# Minibinder design against a fungal arginine–tRNA ligase

Target, fungal arginine–tRNA ligase (possibly a single domain): METMTSFEGDTGPYLQYAHARLCSITRRAQLTSEEISNADLSLLTEPHALDLIRVISQYPDVVQNTLKTLEPATVLTYLFKMTHTLSSSYDHLRIMGSEKELMTARMALYDAARVVLNNGMRLLGLSPVERM

Starting minibinder: GPRERHRRAVLIAMARFVRLVDFSGSRFPANYRLWERGKRAAFAARDEEEIERALEELVRRARAQ

Computed backbone of the complex, before any changes:
């Protein structure tokens, strides 16, 4: 009971802020969905990029495990791990001021993080916001 | 080395699949089956070109559902 009721306390605003920040980054990049889909992700060789790629790729298995155990805290714990990894990456995986191809690759990675965060928040019963 | 580069390419493909396919709602069971098949195909692929083709096929299948 406590876990379910505290679910939207401090955790809700934190995840919403992370989601809104990713939406803001997406808007400022001014890239089309087609450009992002065609990004050359082989350019992503930095440790922070690899850490984020790794945690993003875990998402479908995390959802499967959550459905098997019926414990929503599993998704929540994962989302905090992913957003922590994401927060650590912003100073290293900069969008503004980067060469176009690298910027596009980094934005594709951030967009994948946005999709995971959006989907995971909706599984938890939250309605992700695009702006704060 | 070469094995680490291959693993990185597989992880990149998996992250792209996660971006392009809906893992929420009623389509999750079907899309998770495609995810598992994609993971196996990507790890079995000989090179990055085969990984990319496997991804493209699975995205196409997911979108056709």
């Amino acid at each position: 009971m406590e876990t379910m009721t505290s679910f939207e306390g401090d955790t809700g605003p934190y995840l919403q802020y992370a989601h809104a920040r990713l939406c803001s980054i997406t808007r400022r990049a001014q890239l089309t969905s087609e450009e992002i889909s065609n990004a050359d992700l082989s350019l992503l060789t930095e440790p922070h990029a690899l850490d984020l790629i790794r945690v993003i790729s875990q998402y479908p298995d995390v959802v499967q495990n959550t459905l098997k155990t019926l414990e929503p805290a599993t998704v929540l714990t994962y989302l905090f791990k992913m957003t922590h990894t994401l927060s650590s990456s912003y100073d290293h995986l900069r969008i503004m001021g980067s060469e176009k191809e690298l910027m596009t690759a980094r934005m594709a990675l951030y967009d994948a993080a946005r999709v995971v965060l959006n989907n995971g928040m909706r599984l938890l019963g939250l309605s992700p916001v695009e702006r704060m | 080395g070469p094995r680490e580069r291959h693993r990185r390419a597989v992880l990149i493909a998996m992250a792209r699949f996660v971006r392009l396919v809906d893992f929420s709602g009623s389509r999750f069971p079907a899309n998770y089956r495609l995810w598992e098949r994609g993971k196996r195909a990507a790890f079995a692929a000989r090179d990055e070109e085969e990984i990319e083709r496997a991804l493209e096929e699975l995205v196409r299948r997911a979108r056709a559902q």

All structures and binding effects described here were computed, and none was measured.

(1) The first candidate was F28T/W35V, in the binder's second helix. Phe28 had rested on target Val63, Gln64 and Leu67, while Trp35 lay against target Ser57 and Pro60 and hydrogen-bonded to Asp61. Following these mutations, the complex was predicted to be far less stable, and the starting design remained the baseline. The candidate could not be placed reliably. Removing both rings probably cost too much buried surface, though their shares could not be separated.

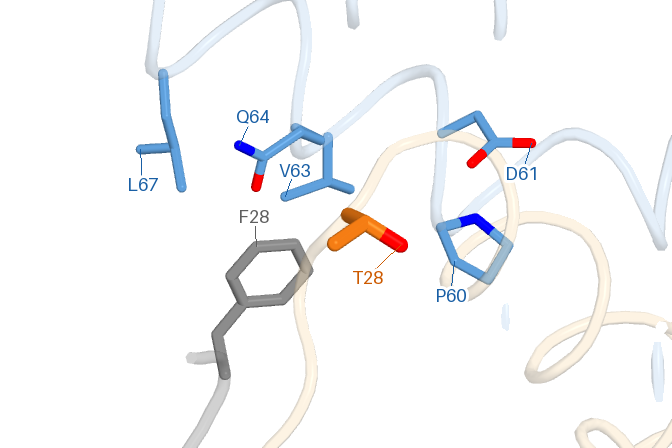
F28T overlaid on the baseline pose near target Val63, Gln64 and Leu67, with the old side chain gray, the new one orange and target residues blue. Throughout, dashed lines are the polar contacts of just the one model drawn; the discussion ignores those that don't recur across predictions.

(2) F28N changed only the binder ring covering target Val63, Gln64 and Leu67. The predicted consequence was weakened binding, and the mutation was dropped. Asn28 made no lasting contact, and binder Tyr32 lost its hydrogen bond to target Asp61. A short polar amide was probably a poor match for this largely nonpolar patch.

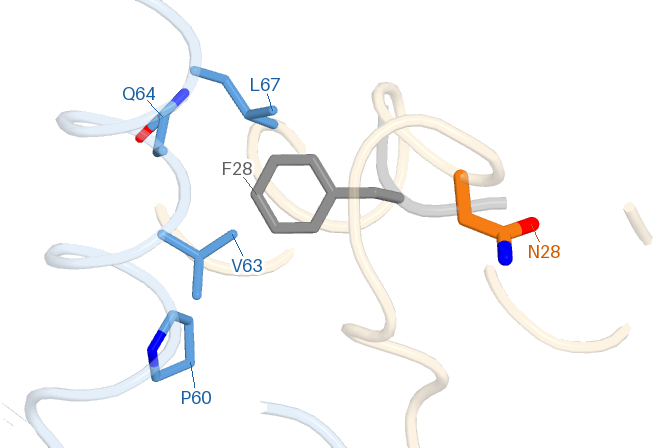
F28N beside target Pro60, Val63, Gln64 and Leu67.

(3) F28H put a smaller, more polar ring in place of the same phenylalanine. The predicted call was reduced binding, so the baseline stood. His28 did not settle against the target, and binder Tyr32 again lost its bond to target Asp61. Aromatic character alone was apparently not enough.

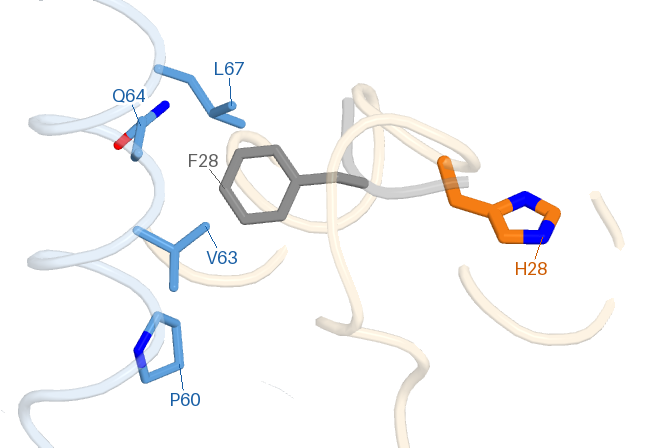
F28H beside target Pro60, Val63, Gln64 and Leu67.

(4) W35Y replaced the binder tryptophan that touched target Ser57 and Pro60 and hydrogen-bonded to Asp61. Afterward, the modelled complex was far more stable, and this became the baseline. Tyr35 kept the Pro60 contact and Asp61 bond and added a hydrogen bond to the Ser57 backbone. Binder Phe28 also reached target Pro60, although some contacts elsewhere lapsed. The slimmer ring, whose hydroxyl can both donate and accept hydrogen bonds, probably fitted this partly polar spot better.

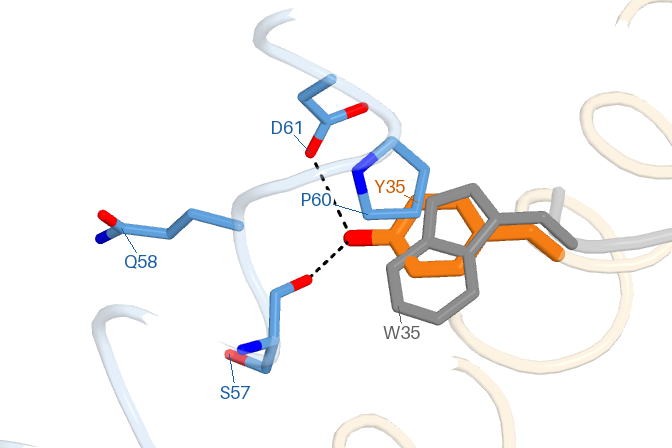
W35Y with target Ser57, Gln58, Pro60 and Asp61.

(5) E36Y/K39N altered the binder's second helix, where Glu36 had no regular partner and Lys39 formed a salt bridge with target Asp61. The computed consequence was greatly weakened binding, and neither mutation was kept. No dependable binding geometry emerged. Losing the charge pair was a plausible cause, but the bulky new tyrosine may also have contributed.

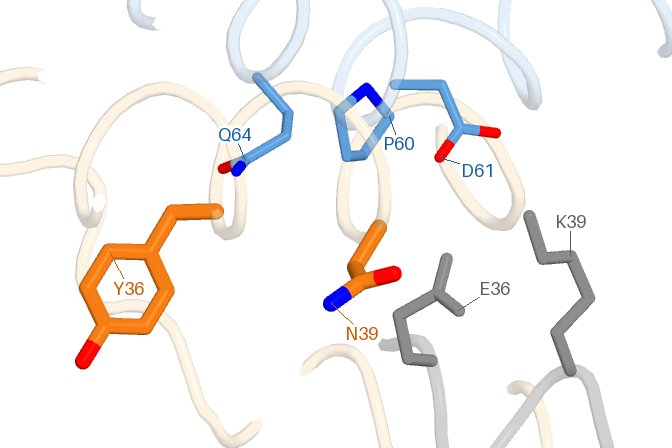
E36Y/K39N overlaid on the baseline pose near target Pro60, Asp61 and Gln64.

(6) V18I added one carbon to a valine in the binder's first helix that touched target Ile56 and Pro60. The prediction was sharply reduced binding, and the baseline held. Ile18 kept both partners and added target Ser57, while binder Phe28 lost touch with Pro60. The extra bulk may have shifted neighboring packing, but the contacts did not explain so large a drop.

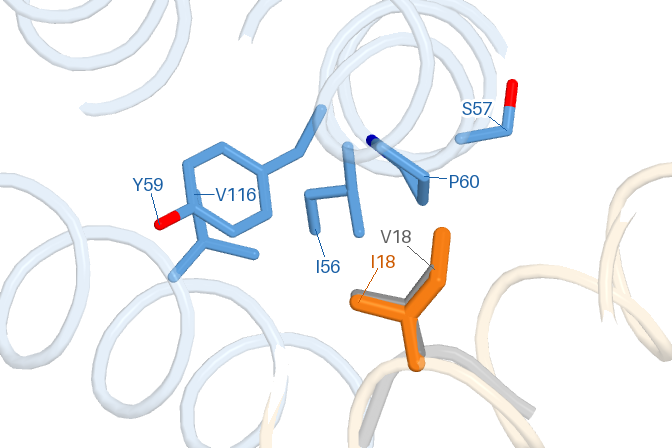
V18I with target Ile56, Ser57 and Pro60.

(7) V18M/E36K lengthened the same binder valine, over target Ile56 and Pro60, and reversed the charge of the unengaged binder Glu36. With both in place, the predicted complex was much less stable, and the candidate was discarded. Met18 kept the valine's partners, and Lys36 found none. Binder Arg8 lost its bond to the target Leu44 backbone, and binder Ile12 left target Ile53. This suggested a displaced first helix, though either mutation could have been responsible.

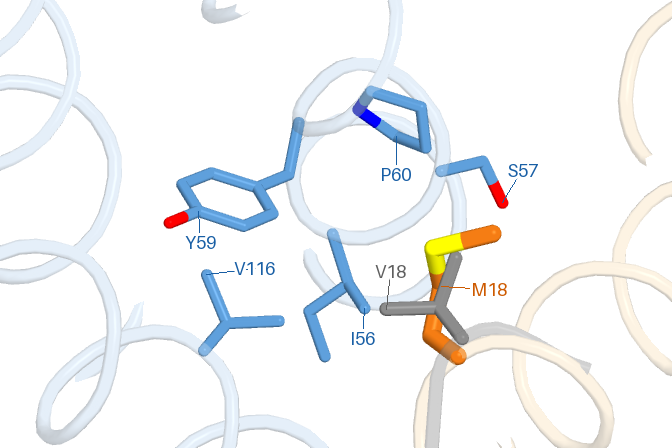
V18M with target Ile56, Ser57 and Pro60.

(8) A15V/R19H/F23L changed the binder's first helix and the following loop. Ala15 had only grazed target Ile53, Ile56, Ser57 and Ala112. Binder Arg19 touched target Ile36 and Ala112 and formed a salt bridge with Asp111, while binder Phe23 met target Pro60. The predicted consequence was strengthened binding, and all three entered the baseline. Val15 settled against Ile53, Ile56 and Ser57. His19 lay against target Ala108, Asp111 and Ala112, hydrogen-bonding to Asp111, and Leu23 retained Pro60. Binder Leu20 gained target Ser37, while binder Tyr35 lost its bond to target Asp61. Fuller nonpolar packing at 15 and a compact polar ring at 19 may both have helped, but no mutation was tested alone.

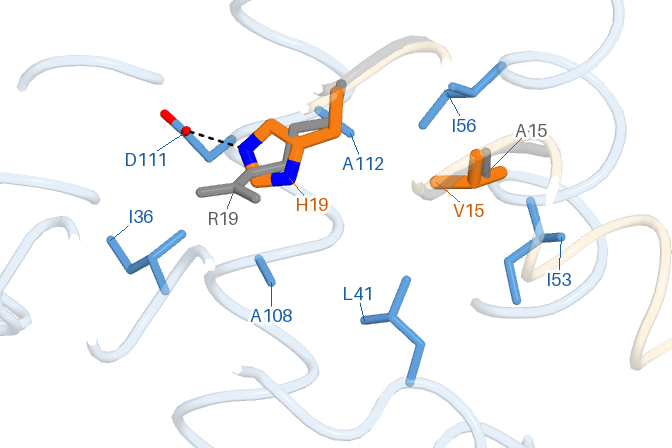
A15V/R19H among target Ile53, Ile56, Ala108, Asp111 and Ala112.

(9) R8P/M14I/H19Y lay within the binder's first helix. Arg8 had hydrogen-bonded to the backbone of target Ser42 and Leu44 and touched Leu50. Met14 brushed target Ser57, and His19 bonded to target Asp111. The predicted call was reduced binding, and the set was rejected. Ile14 met Ser57 more fully and Tyr19 kept the Asp111 bond, but Pro8 held no persistent contact. Proline, which lacks arginine's reach and can distort a helix, was the likeliest cause, though unproven.

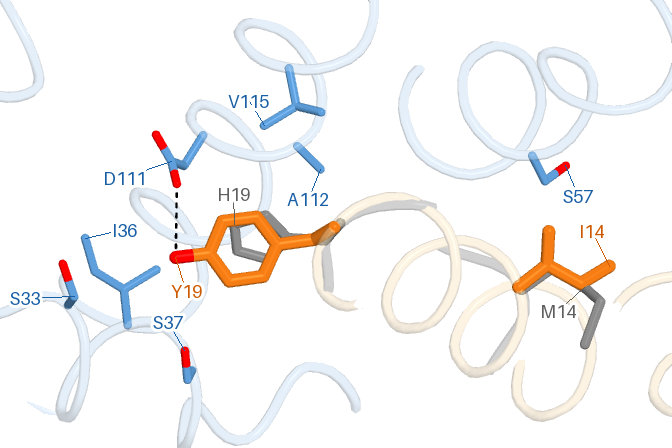
M14I/H19Y with target Ile36, Ser37, Ser57, Asp111 and Ala112.

(10) L11I/H19S/L23N replaced three binder residues: Leu11, which skimmed target Ile53 and Ser57; His19, on target Ala108, Asp111 and Ala112; and Leu23, on target Pro60. Following these mutations, the computed complex was far less stable, leaving the baseline unchanged. Ile11 engaged Ile53, Ser19 reached only Ala112, and Asn23 moved to target Tyr59. Serine was probably too short to bond to Asp111, although the other mutations may have shared in the loss.

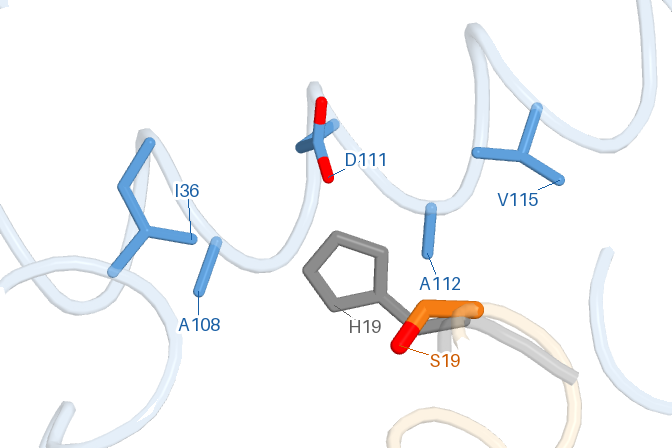
H19S facing target Ala108, Asp111 and Ala112.

(11) I12M gave an unbranched side chain to the binder position resting on target Leu41 and Ile53. Binding was predicted to be roughly preserved, and Ile12 stayed. Met12 kept both partners and added target Ser42, while binder Arg8 lost its bonds to the target backbone. The extra packing may have offset that loss.

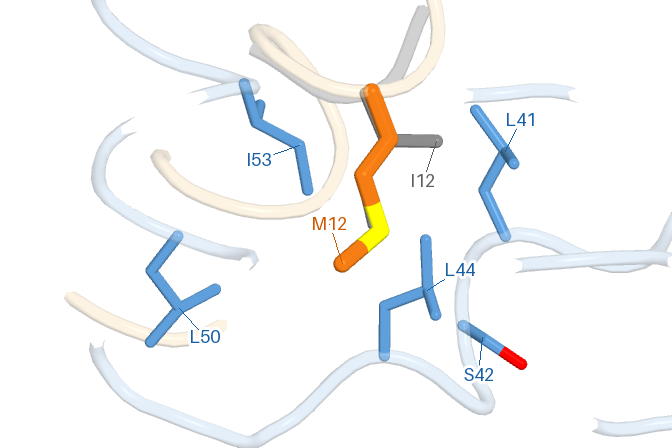
I12M near target Leu41, Ser42 and Ile53.

(12) V15E/L20Q introduced polar groups at binder Val15, which sat against target Ile53, Ile56 and Ser57, and binder Leu20, which touched target Ser37. The prediction was greatly reduced binding, and the pair was dropped. The candidate's position on the target was uncertain. Burying a carboxylate among isoleucines would be costly and was the more likely explanation, but L20Q could not be excluded.

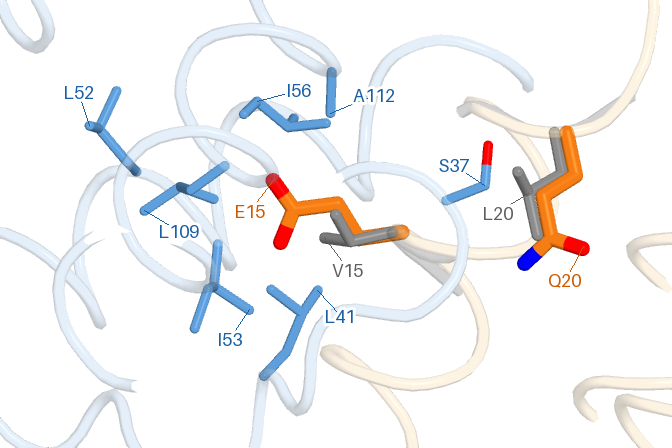
V15E/L20Q overlaid on the baseline pose near target Ser37, Leu41, Ile53 and Ile56.

(13) G1S/S26E/A41E changed the binder's N-terminus, a loop and the second helix, at positions without sustained target contact. The modelled complex was about equally stable afterward, and the baseline was retained. None of the new side chains engaged the target, probably because they faced solvent. Binder Leu23 lost contact with target Pro60 at no evident cost.

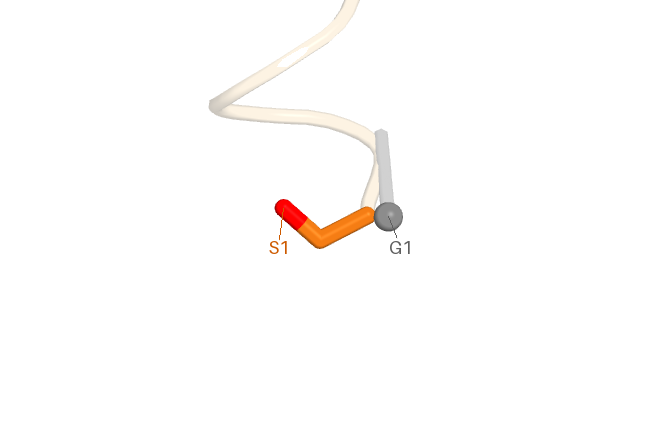
G1S, with no target residue near enough to be drawn.

(14) V18L/F28R replaced binder Val18, then touching target Pro60, and binder Phe28, spanning target Pro60, Val63, Gln64 and Leu67. The predicted consequence was severely weakened binding, and neither was carried forward. No reliable arrangement of the complex was found. A charge on the nonpolar patch would fit the earlier losses at position 28, but position 18 had also appeared sensitive to shape.

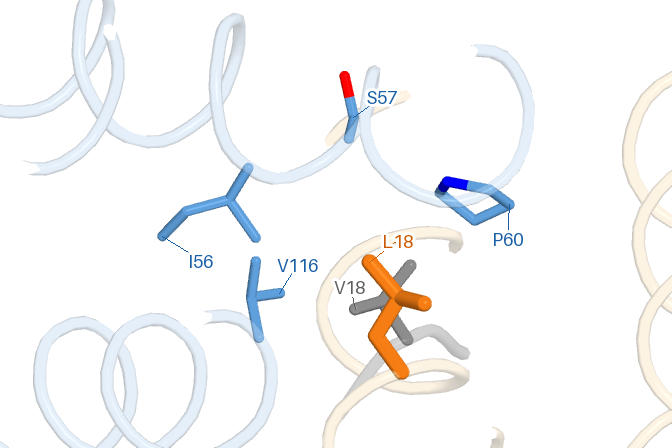
V18L with target Ile56, Ser57, Pro60 and Val116.

(15) I12T/H19F/Y32F involved binder Ile12, on target Leu41 and Ile53; binder His19, bonded to target Asp111; and binder Tyr32, which lay along target Pro60, Asp61 and Gln64 and bonded to Asp61. The computed call was strongly reduced binding, so the baseline stood. Both phenylalanines still touched the target but could not hydrogen-bond to the aspartates. Thr12 kept only Leu41, and binder Arg8 lost its bonds to the target backbone. Lost polar pairing and thinner packing probably acted together.

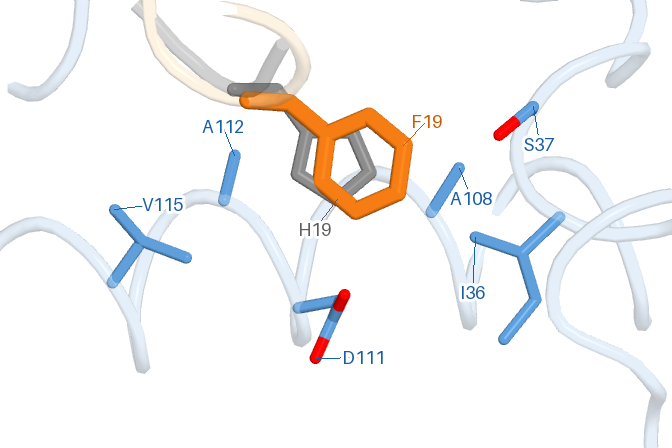
H19F with target Ile36, Ser37, Asp111 and Ala112.

(16) F28V put a small nonpolar residue where the binder's ring covered target Pro60, Val63, Gln64 and Leu67. Following this mutation, the complex was predicted to be far less stable, and Phe28 was kept. Val28 reached only Val63 and Leu67, and binder Glu36 came close to the like-charged target Asp61. The patch seemed to need breadth as well as hydrophobicity.

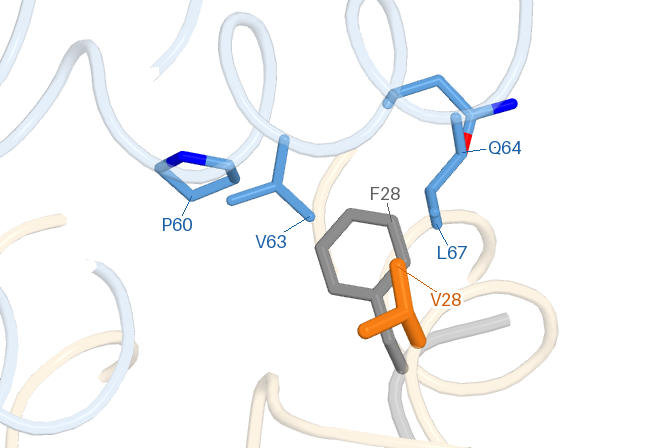
F28V beside target Pro60, Val63, Gln64 and Leu67.

(17) Y32N shortened the binder residue that lay over target Pro60 and Gln64 and hydrogen-bonded to Asp61. The modelled consequence was much weaker binding, and the mutation was rejected. The binder could not be positioned with confidence. Asparagine can form hydrogen bonds, but it probably lacked both tyrosine's reach and its flat packing surface.

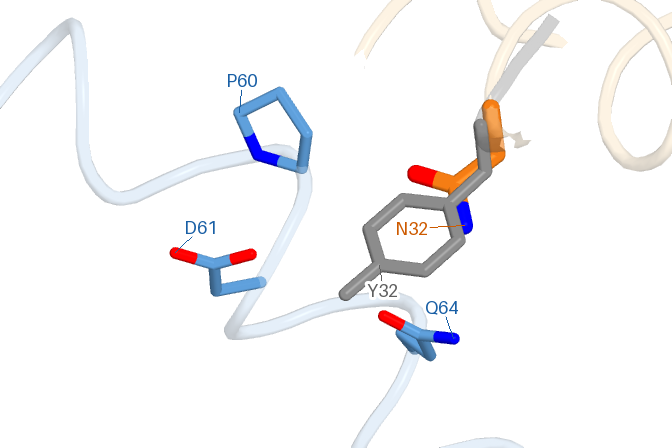
Y32N near target Pro60, Asp61 and Gln64.

(18) I12V trimmed one carbon from the binder side chain on target Leu41 and Ile53. The predicted call was essentially unchanged binding, and the baseline kept Ile12. Val12 held both partners. Together with the methionine result, this suggested that the site accepted several nonpolar shapes.

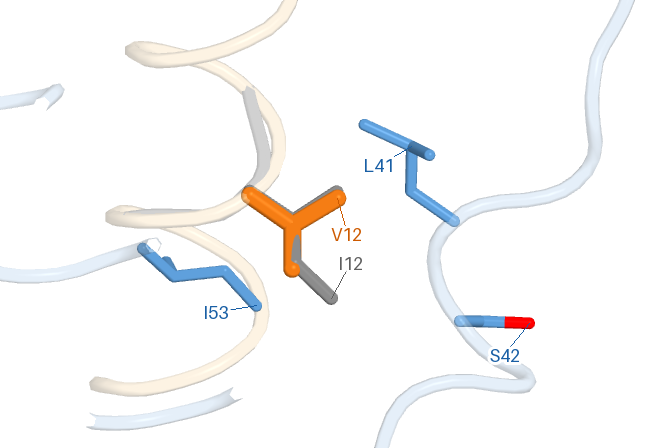
I12V near target Leu41, Ser42 and Ile53.

(19) V18I/A54V combined a mutation at binder Val18, which touched only target Pro60, with one at Ala54 in the binder's third helix, which had no stable target partner. The resulting complex was predicted to be more stable, and the candidate became the baseline. Ile18 reached target Ile56, Ser57 and Pro60, binder Leu23 left Pro60, and Val54 stayed unengaged. V18I alone had fared far worse in candidate 6, when valine still reached Ile56. That contact lapsed with A15V/R19H/F23L, perhaps leaving room for isoleucine. Alternatively, Val54 may have helped the binder's own packing, and the two explanations were not separated.

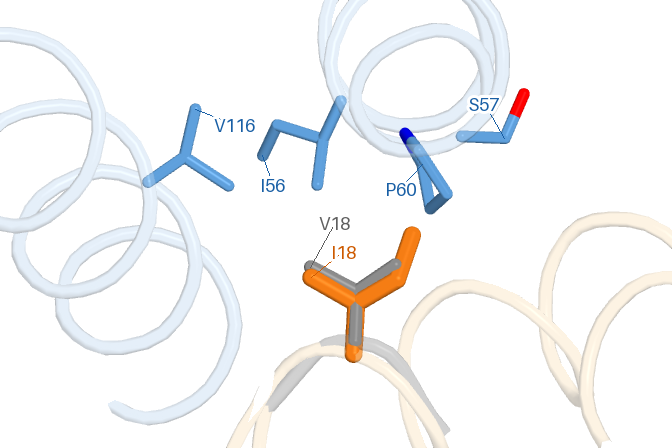
V18I with target Ile56, Ser57, Pro60 and Val116.

The best design overall was candidate 19, which carried A15V/V18I/R19H/F23L/W35Y/A54V and was predicted to bind far better than the starting design, through a confidently modelled interface.

Final sequence: GPRERHRRAVLIAMVRFIHLVDLSGSRFPANYRLYERGKRAAFAARDEEEIERVLEELVRRARAQ

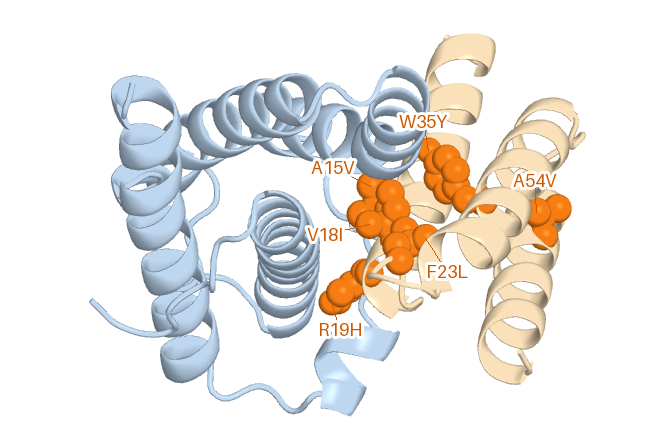
The whole final complex, with the target pale blue, the binder pale orange and side chains that differ from the start as orange spheres.

On the binder's second helix, the predictions favored three aromatic residues. Position 28 needed a broad nonpolar ring over target Pro60, Val63, Gln64 and Leu67, and every candidate that replaced phenylalanine fared worse. Tyrosine suited position 32, where it bonded to target Asp61, and outperformed tryptophan at 35, where it bonded to the target Ser57 backbone. Binder Lys39 supplied a salt bridge to Asp61 that appeared worth keeping, although it was never changed alone.

On the binder's first helix, the predictions favored modest nonpolar side chains at 12, 15 and 18, along target Leu41, Ile53, Ile56 and Pro60. Position 12 accepted isoleucine, valine or methionine, whereas the choice between valine and isoleucine at 18 depended on the rest of the sequence. Polar contacts flanked this strip, with binder His19 bonding to target Asp111, and binder Arg8 and Arg16 to the target backbone.

The predictions argued against shrinking the aromatic residues to small side chains and against polar residues at 28. On the weaker evidence of combined mutations, they also disfavored a charge at 15, proline at 8, and removing the hydrogen-bond partners of target Asp61 and Asp111.